# Reading a nanobody's interface with a bacterial PC4 domain protein

The target is a bacterial protein containing a transcriptional coactivator p15 (PC4) C-terminal domain: MDKEEGEIGRMQINPTDYLLFSIKEYKGKQYIDLRKYVVSDSYTGFTKQGVRFASELFNEFEEKIELLKEALPKNESKS

The starting binder is a nanobody of 122 residues: QVQLVESGGGLVQAGGSLRLSCAASGSTLIILQMGWYRQAPGKQRELVAVITSSGSTHYADSVEGRSTISSDNAKNTVYLQLSSLKPEDTAVYYCNAVYDDFDNPFELYFYWGQGTQVTVSS

Predicted starting complex, target first:
């Protein structure tokens, strides 16, 4: 399956579900879109489960991801 | 009001072919994907094929190699060509469309057609 328009990557969450990382553009503005995407026998495609925010908030988002990483108990993995 | 209108169903003999069409109308929102699903009596609805606005496609294993999904984005229309039809392809085929609403950026809208019957005789 090829990448969706604007897709940067996807992280498999379980056998049928992915977290889809996308950059979307609308009316000259860029948005980060993080969304559940499903590949299953009953449905394949985008879902309503997601968040979208303006790309200029990316640095704050990255800071909050680092807080999540630091809050995890001894979970430093390079796979 | 969004409407999805399927056409192209009917009775066909095993080994034959059909082309299904689904035209979407009634909204200026962006269509992210359109697809075909089917439901046989007493069975759960299953995916047949999906195509996204970027042209990416996905097919169920049961129809891969004998089906082609395509779109005419200018007409908001999706097509499904099925060939080498088998009795187990008998089902109601439903069109699906997913729309993106940037004026309400946290909502996608899902619409389904009323379906078109495909009957494959042996």

The site combines β-strands with nearby loops. On the target it includes an acidic stretch around E4, a strand surface bearing K24, Y26, R35 and R52, and a segment running from D41 to K48. The binder meets it with all three CDR loops and some framework. Numbering is sequential along each chain and follows no antibody scheme.

Every structure here, and every verdict on binding, comes from computation rather than experiment. Each variant is made from, and compared with, the best design so far: the incumbent. Mutations are always in the binder.

## The CDR3 tip and the CDR2 edge

Does predicted binding survive F102Y intact?

Result: Yes, about intact. In CDR3, F102 rests against target K24, Y26 and R52. Tyrosine keeps the Y26 contact and adds a backbone hydrogen bond there, but gives up the other two. Binder P105 picks up target Y26 and R52, while binder I30 leaves target Y26 and binder F110 leaves target Y43. Gains and losses seem to cancel, and the starting design remains the incumbent.

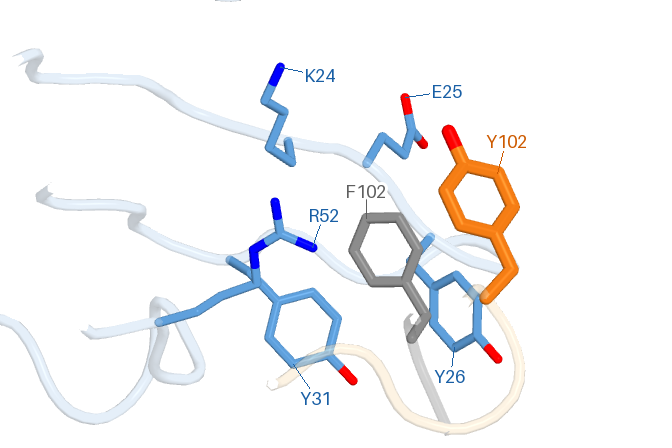
F102Y beside target K24, Y26 and R52, with the old side chain gray, the new one orange and target residues blue. In every panel, a dashed line is a polar contact in that particular model; a bond that most other predictions lack is treated as absent in the text.

If the binder carried S56W+T57F, would its modelled binding get stronger?

Result: No, it would stay about the same. In CDR2, S56 hydrogen-bonds to the backbone of target K3. Tryptophan trades that bond for contact with target M1, D2 and Y37, while position 57 makes no lasting contact as either residue. Chain ends are often mobile, which may make them a poor surface to lean on. Neither mutation is kept.

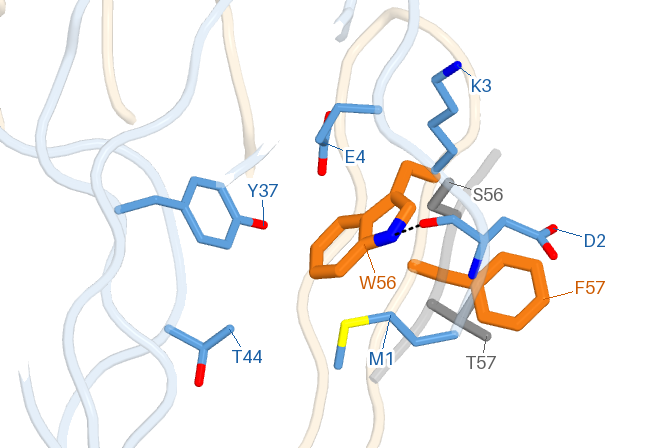
S56W+T57F with target M1, D2, K3 and Y37.

What verdict describes the predicted binding consequence of S54R?

Result: None. S54, also in CDR2, lies against target E5. Arginine could pair with that acid, yet it only touches it, as serine does, with no salt bridge. Binder I30 loses target Y26, and binder S56 loses its bond to target K3. Serine stays.

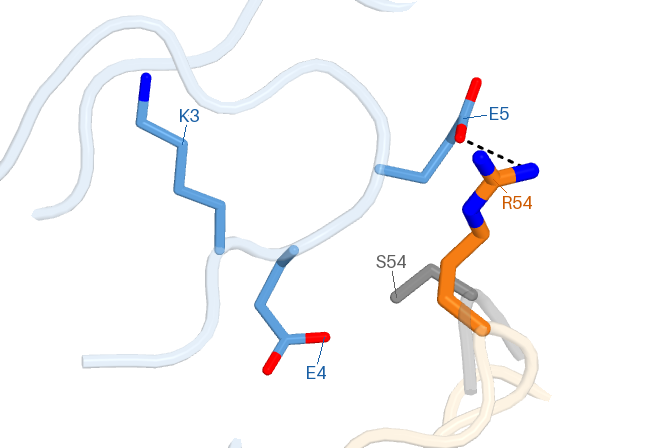
S54R near target K3, E4 and E5.

## Around the three loops

Might T57I+D100Y+L108H be expected to bind the target more poorly?

Result: Yes, poorer binding is expected. The variant has no reliable placement on the target, so we can reason only from what it removes. T57 has no regular partner, but in CDR3, D100 forms a salt bridge with target R52 and L108 leans on target R35. Losing the acid is a plausible cause, though the mutations are not separated. The incumbent stands.

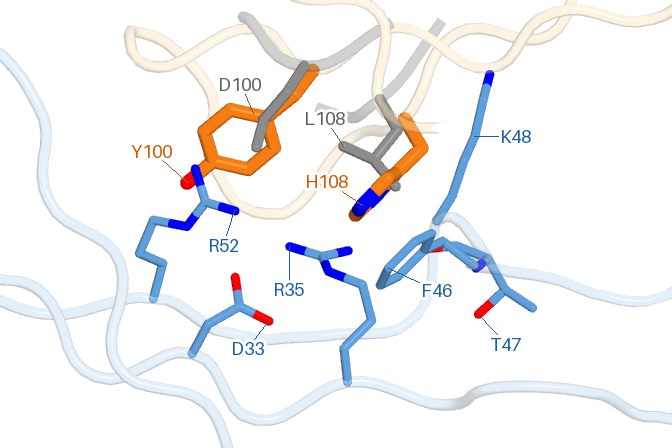
L108H and D100Y, laid onto the earlier design's pose, near target D33, R35 and R52.

Is complex formation predicted to be favoured or disfavoured by Q33M+H58F+L108Q?

Result: Disfavoured. No convincing complex emerges. In CDR1, Q33 hydrogen-bonds to target Y43 and to the backbone of T44 and F46, and lies against G45. Methionine has a similar length but cannot replace the amide's bonds. The variant also alters H58, which touches target T44, and makes the leucine on target R35 polar. Any of these could contribute, and none is kept.

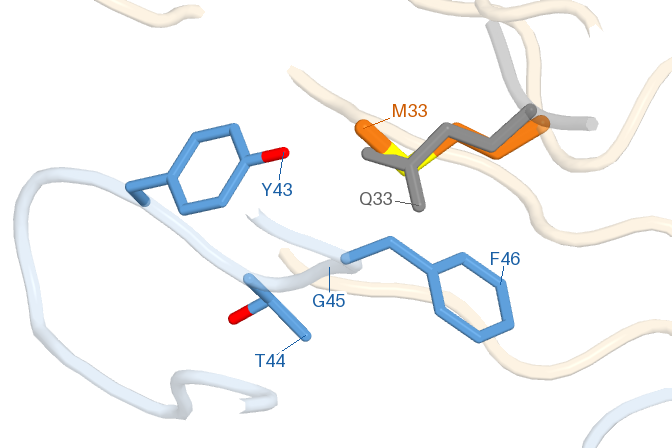
Q33M beside target Y43, T44, G45 and F46.

If we make S53Y, do we lose predicted affinity?

Result: No, it is roughly kept. This CDR2 position only grazes target E5, whether as serine or tyrosine, and binder I30 again slips off target Y26. The ring apparently finds nothing to fill, and the incumbent is unchanged.

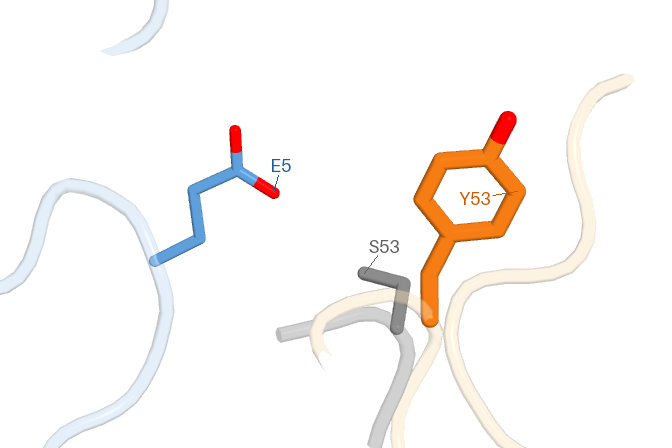
S53Y near target E5.

Does modelled binding come through I30K intact?

Result: Yes, much as before. In CDR1, I30 lies against target Y26, whereas lysine forms a salt bridge with target E5. Binder F102 meanwhile loses target K24. An exposed ion pair competes with water, which may be why this exchange brings no net gain. I30 stays.

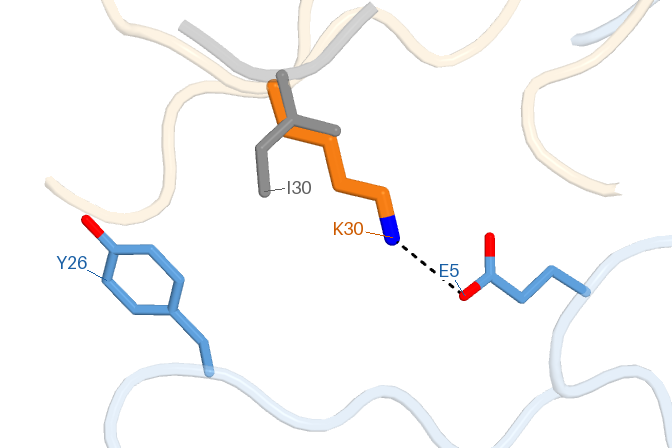
I30K with target E5 and Y26.

## CDR2 and the target's acidic stretch

Would T52M+S54M+F106L make predicted binding stronger?

Result: Yes, it would get stronger. T52 touches and hydrogen-bonds to target E4. Methionine gives up the bond but keeps the contact and extends to target Y37, an aromatic surface suited to a flexible, nonpolar chain. M54 still touches target E5, and in CDR3, L106 touches target R52 as phenylalanine does. Binder S56 loses its bond to target K3. The longer reach at 52 may help, but the credit belongs to the set, which becomes the incumbent.

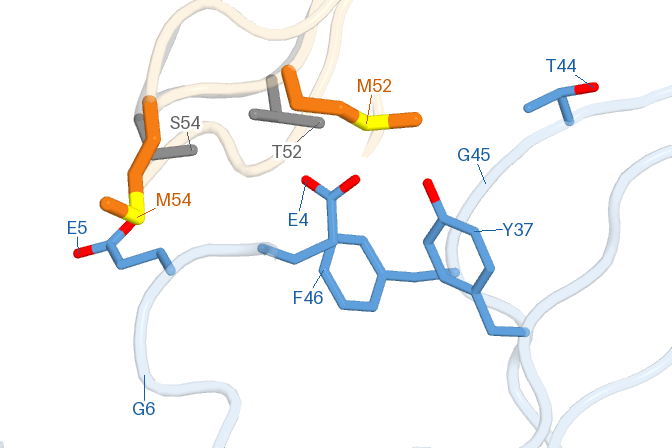
T52M and S54M with target E4, E5 and Y37.

What is the computed effect of M52T+M54S+F110P on binding?

Result: Decline. The variant cannot be placed with confidence. It withdraws the methionines from target E4, Y37 and E5, and removes the CDR3 ring that lies against target Y43, T47 and K48. Because T52 and S54 support a complex in the starting design, proline is the likelier source of disruption: it offers little surface and constrains the backbone. The incumbent holds.

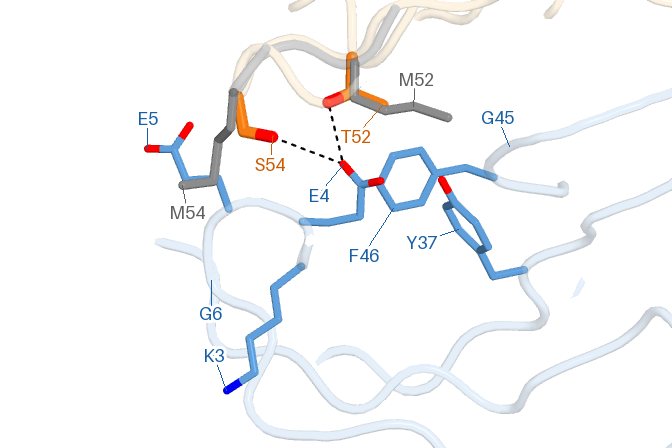
M52T and M54S near target E4, E5 and Y37.

## CDR3 and the target's arginines

Should we expect I30F+D100E+P105G to bind more poorly?

Result: No; it should bind better. D100 pairs with target R52, while glutamate, one carbon longer, pairs with both R35 and R52, despite approaching the like charge of target D33. P105 has no stable contact in the incumbent, but the more flexible glycine makes a backbone hydrogen bond to target R52. Position 30 has no steady partner before or after.

The surroundings shift too. Binder M52 gains target F46, binder D103 gains target Y26, and binder L106 bonds through its backbone to target R35. Binder L108 leaves target R35, and binder F110 leaves target T47. A better fit of CDR3 around the arginines is a reasonable inference, though no mutation is isolated. All three enter the incumbent.

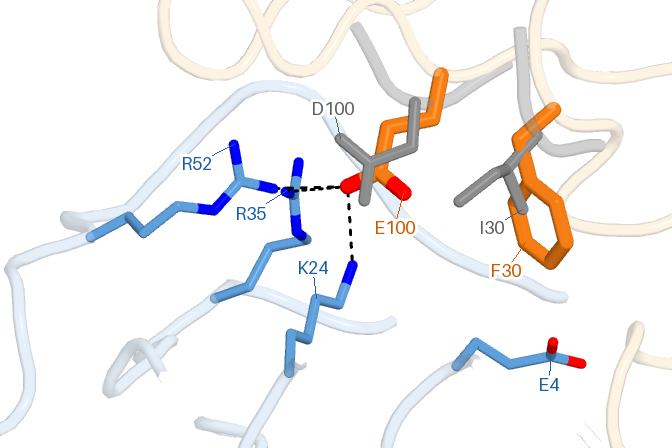
D100E and I30F with target E4, K24, R35 and R52.

Do the predictions favour or disfavour complex formation with L32F+L106D+F110V?

Result: Disfavoured, strongly. No dependable pose is found. In the incumbent, L106 nestles among target R35, K48, G50, V51 and R52. Aspartate might seem suited to such basic neighbours, but long arginine and lysine side chains also offer nonpolar surface, which leucine can cover. The variant additionally enlarges L32, which meets target F46 from CDR1, and shrinks F110, which meets target Y43. Blame cannot be divided, and all three are dropped.

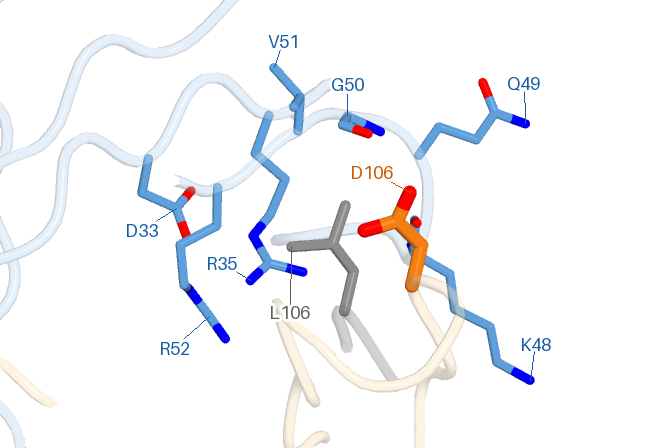
L106D, laid onto the earlier design's pose, among target R35, K48, G50, V51 and R52.

If we make E100S+D103N+L106D, does computed affinity fall?

Result: Yes, it falls sharply, and again no pose is trustworthy. Serine cannot reproduce the salt bridges from E100 to target R35 and R52. D103 touches and hydrogen-bonds to target Y26 and pairs with target K27, and asparagine lacks the charge for that pairing. Aspartate once more replaces the well-surrounded L106. An acid at 106 does not appear to make up for acids removed nearby. The incumbent stays.

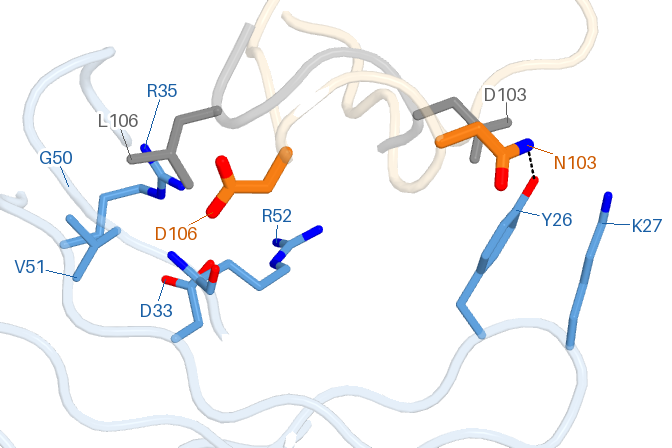
L106D and D103N with target Y26, K27, R35 and R52.

Does predicted binding survive F30I+G105P+L106F, which restores three starting residues?

Result: No, it weakens. I30 regains target Y26, and the backbone bond at 105 moves from target R52 to R35. Phenylalanine at 106 only skims target K48 and G50, losing leucine's broad contact and its backbone bond to R35.

Binder D103 also loses its hydrogen bond to target Y26, and binder M54 leaves target E5. There are compensations: binder L47 gains contact with target D41 and T44, binder S56 bonds to target E7, and binder E100 moves away from target D33. They fall short, suggesting that glycine and leucine together seat the loop better. The reversions are not kept.

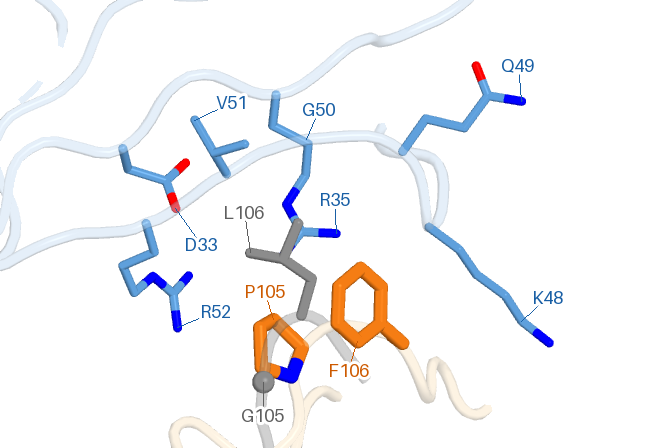
L106F and G105P near target R35, K48, G50 and R52.

## The target's Y43 loop and its surroundings

If the binder carried F110W, would it be predicted to bind more strongly?

Result: No, binding would stay about the same. F110 now touches only target Y43. Tryptophan keeps that contact, adds a hydrogen bond to it, and reaches target T47 and K48. The contacts do not explain why this yields no gain. The incumbent keeps phenylalanine.

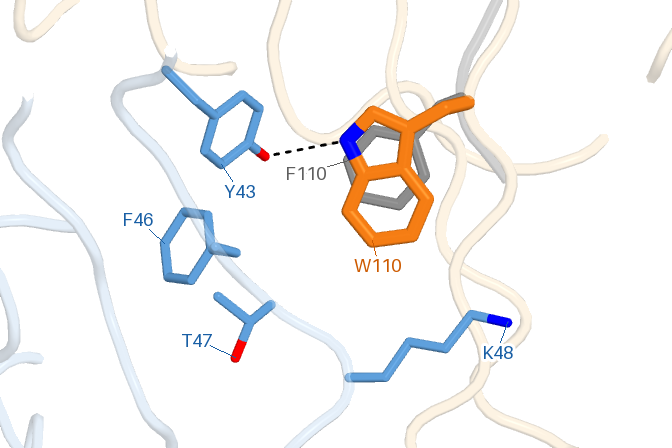
F110W beside target Y43, T47 and K48.

Which verdict captures the predicted effect of L108F+F110D on binding?

Result: Decline, and a steep one. The variant has no credible pose. In the incumbent, L108 fits against target F46, T47 and K48, where a rigid ring might crowd its neighbours. Aspartate at 110 puts a small, charged group where an aromatic face meets target Y43. Either could be costly, and both are discarded.

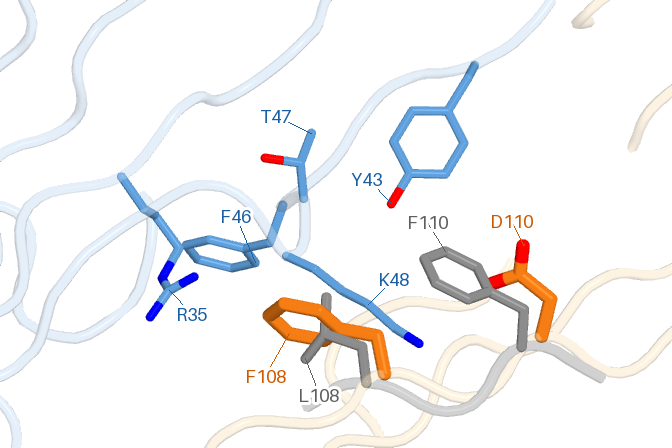
L108F+F110D with target Y43, F46, T47 and K48.

Might S56K+V98I be expected to weaken binding?

Result: No; the variant should bind better. S56 has no persistent contact in the incumbent, while lysine lies along target E7 and forms a salt bridge with it, despite the nearby positive charge of target R10. At the base of CDR3, V98 just brushes target Y43, whereas the larger isoleucine settles against target G45.

Binder Q33 rearranges as well. It gives up its bonds to target Y43 and the F46 backbone, and its contact with G45. Instead it bonds to target Y37 and lies against both that ring and F46. Charge pairing and closer filling may each contribute, and the pair becomes the incumbent.

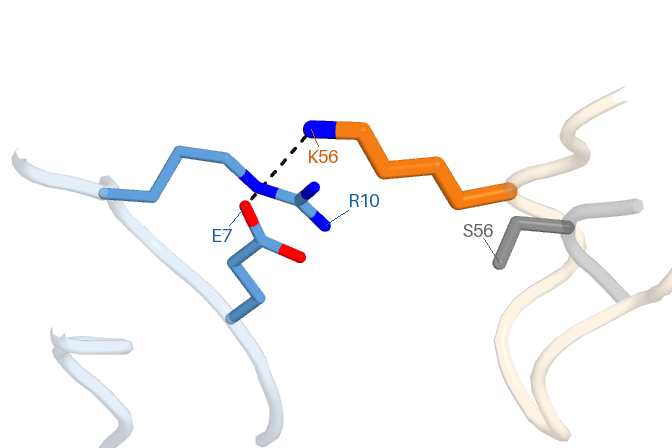
S56K with target E7 and R10.

In the model, is complex formation favoured or disfavoured by Q33M+F102L?

Result: Disfavoured, by a wide margin. No reliable arrangement is found. Methionine cannot make the bonds from Q33 to target Y37 and the T44 backbone, and leucine lacks the flat face that F102 spreads across target K24, Y26, Y31 and R52. Both variants containing Q33M fare poorly, which suggests the amide matters, although neither tests it alone. The incumbent stands.

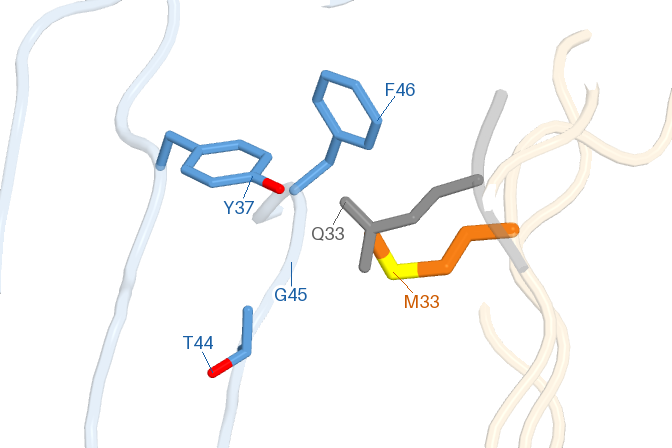
Q33M near target Y37, T44, G45 and F46.

If we make F110W now, with K56 and I98 in place, do we lose predicted affinity?

Result: No, we gain it. Where phenylalanine simply touches target Y43, tryptophan also hydrogen-bonds to it and extends to target K48. Binder L106 picks up contact with target V51 as well. This mutation is tested alone, so it earns the credit. Its contacts closely resemble those in its earlier, neutral appearance and do not explain the difference, so the benefit seems to depend on the surrounding sequence. W110 joins the incumbent.

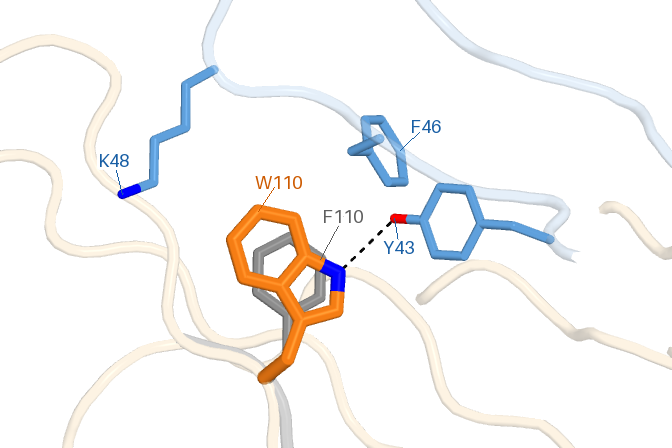
F110W with target Y43, F46 and K48.

Does computed binding survive L32E+E107I intact?

Result: No, it weakens greatly, and the variant cannot be confidently placed. L32E puts a charge against the nonpolar ring of target F46. In CDR3, E107I removes an acid that lies along target K48 and forms a salt bridge with it. Each looks like a chemical mismatch, though their costs cannot be separated. Neither is kept.

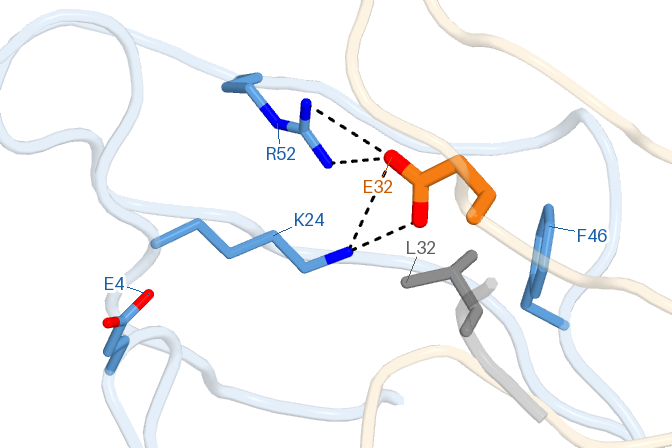
L32E near target E4, K24, F46 and R52.

## What the target asks of a binder

The best design carries I30F+T52M+S54M+S56K+V98I+D100E+P105G+F106L+F110W. It is predicted to bind far better than the starting design, with a confidently modelled interface.

Its sequence is: QVQLVESGGGLVQAGGSLRLSCAASGSTLFILQMGWYRQAPGKQRELVAVIMSMGKTHYADSVEGRSTISSDNAKNTVYLQLSSLKPEDTAVYYCNAIYEDFDNGLELYWYWGQGTQVTVSS

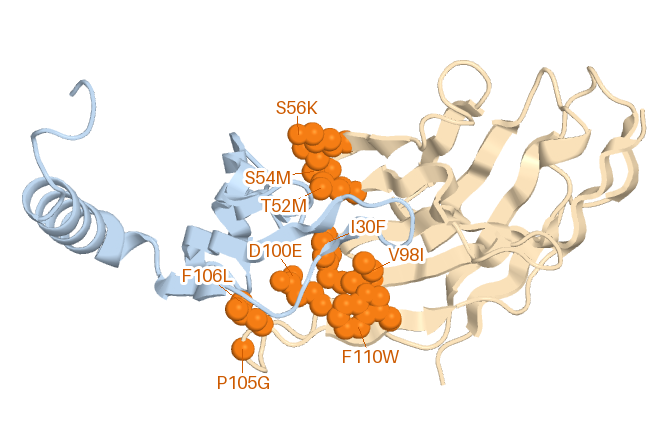
The whole final complex, with the target pale blue, the binder pale orange and side chains that differ from the start shown as orange spheres.

On the target's basic surface, the predictions favour a CDR3 that mixes acids with nonpolar side chains. Binder E100 pairs with target K24, R35 and R52, binder D103 with target K27, and binder E107 with target K48. Among these acids, the favoured arrangement has an aromatic ring at 102 over target Y26, a flexible glycine at 105, and leucine at 106 between target R35 and R52.

Around target Y37 and Y43 to K48, they favour nonpolar contact supported by well-placed hydrogen bonds. Binder L32, M52 and L108 meet target F46, while binder Q33 bonds to target Y37 and the T44 backbone. Position 110 suits an aromatic residue against target Y43, with tryptophan preferred in the final setting. Framework Y37 and L47 of the binder also hold this loop, though neither is varied. At the CDR2 edge, lysine at 56 complements target E7.

The predictions argue against removing the CDR3 acids or the Q33 amide, putting charge at 32 or 106, and replacing the ring at 110 with a small residue. These warnings come from combined mutations, so each is an inference. Simply adding bulk at 53, 56 or 57, or positive charge at 30 or 54, brings no predicted gain in the variants tried.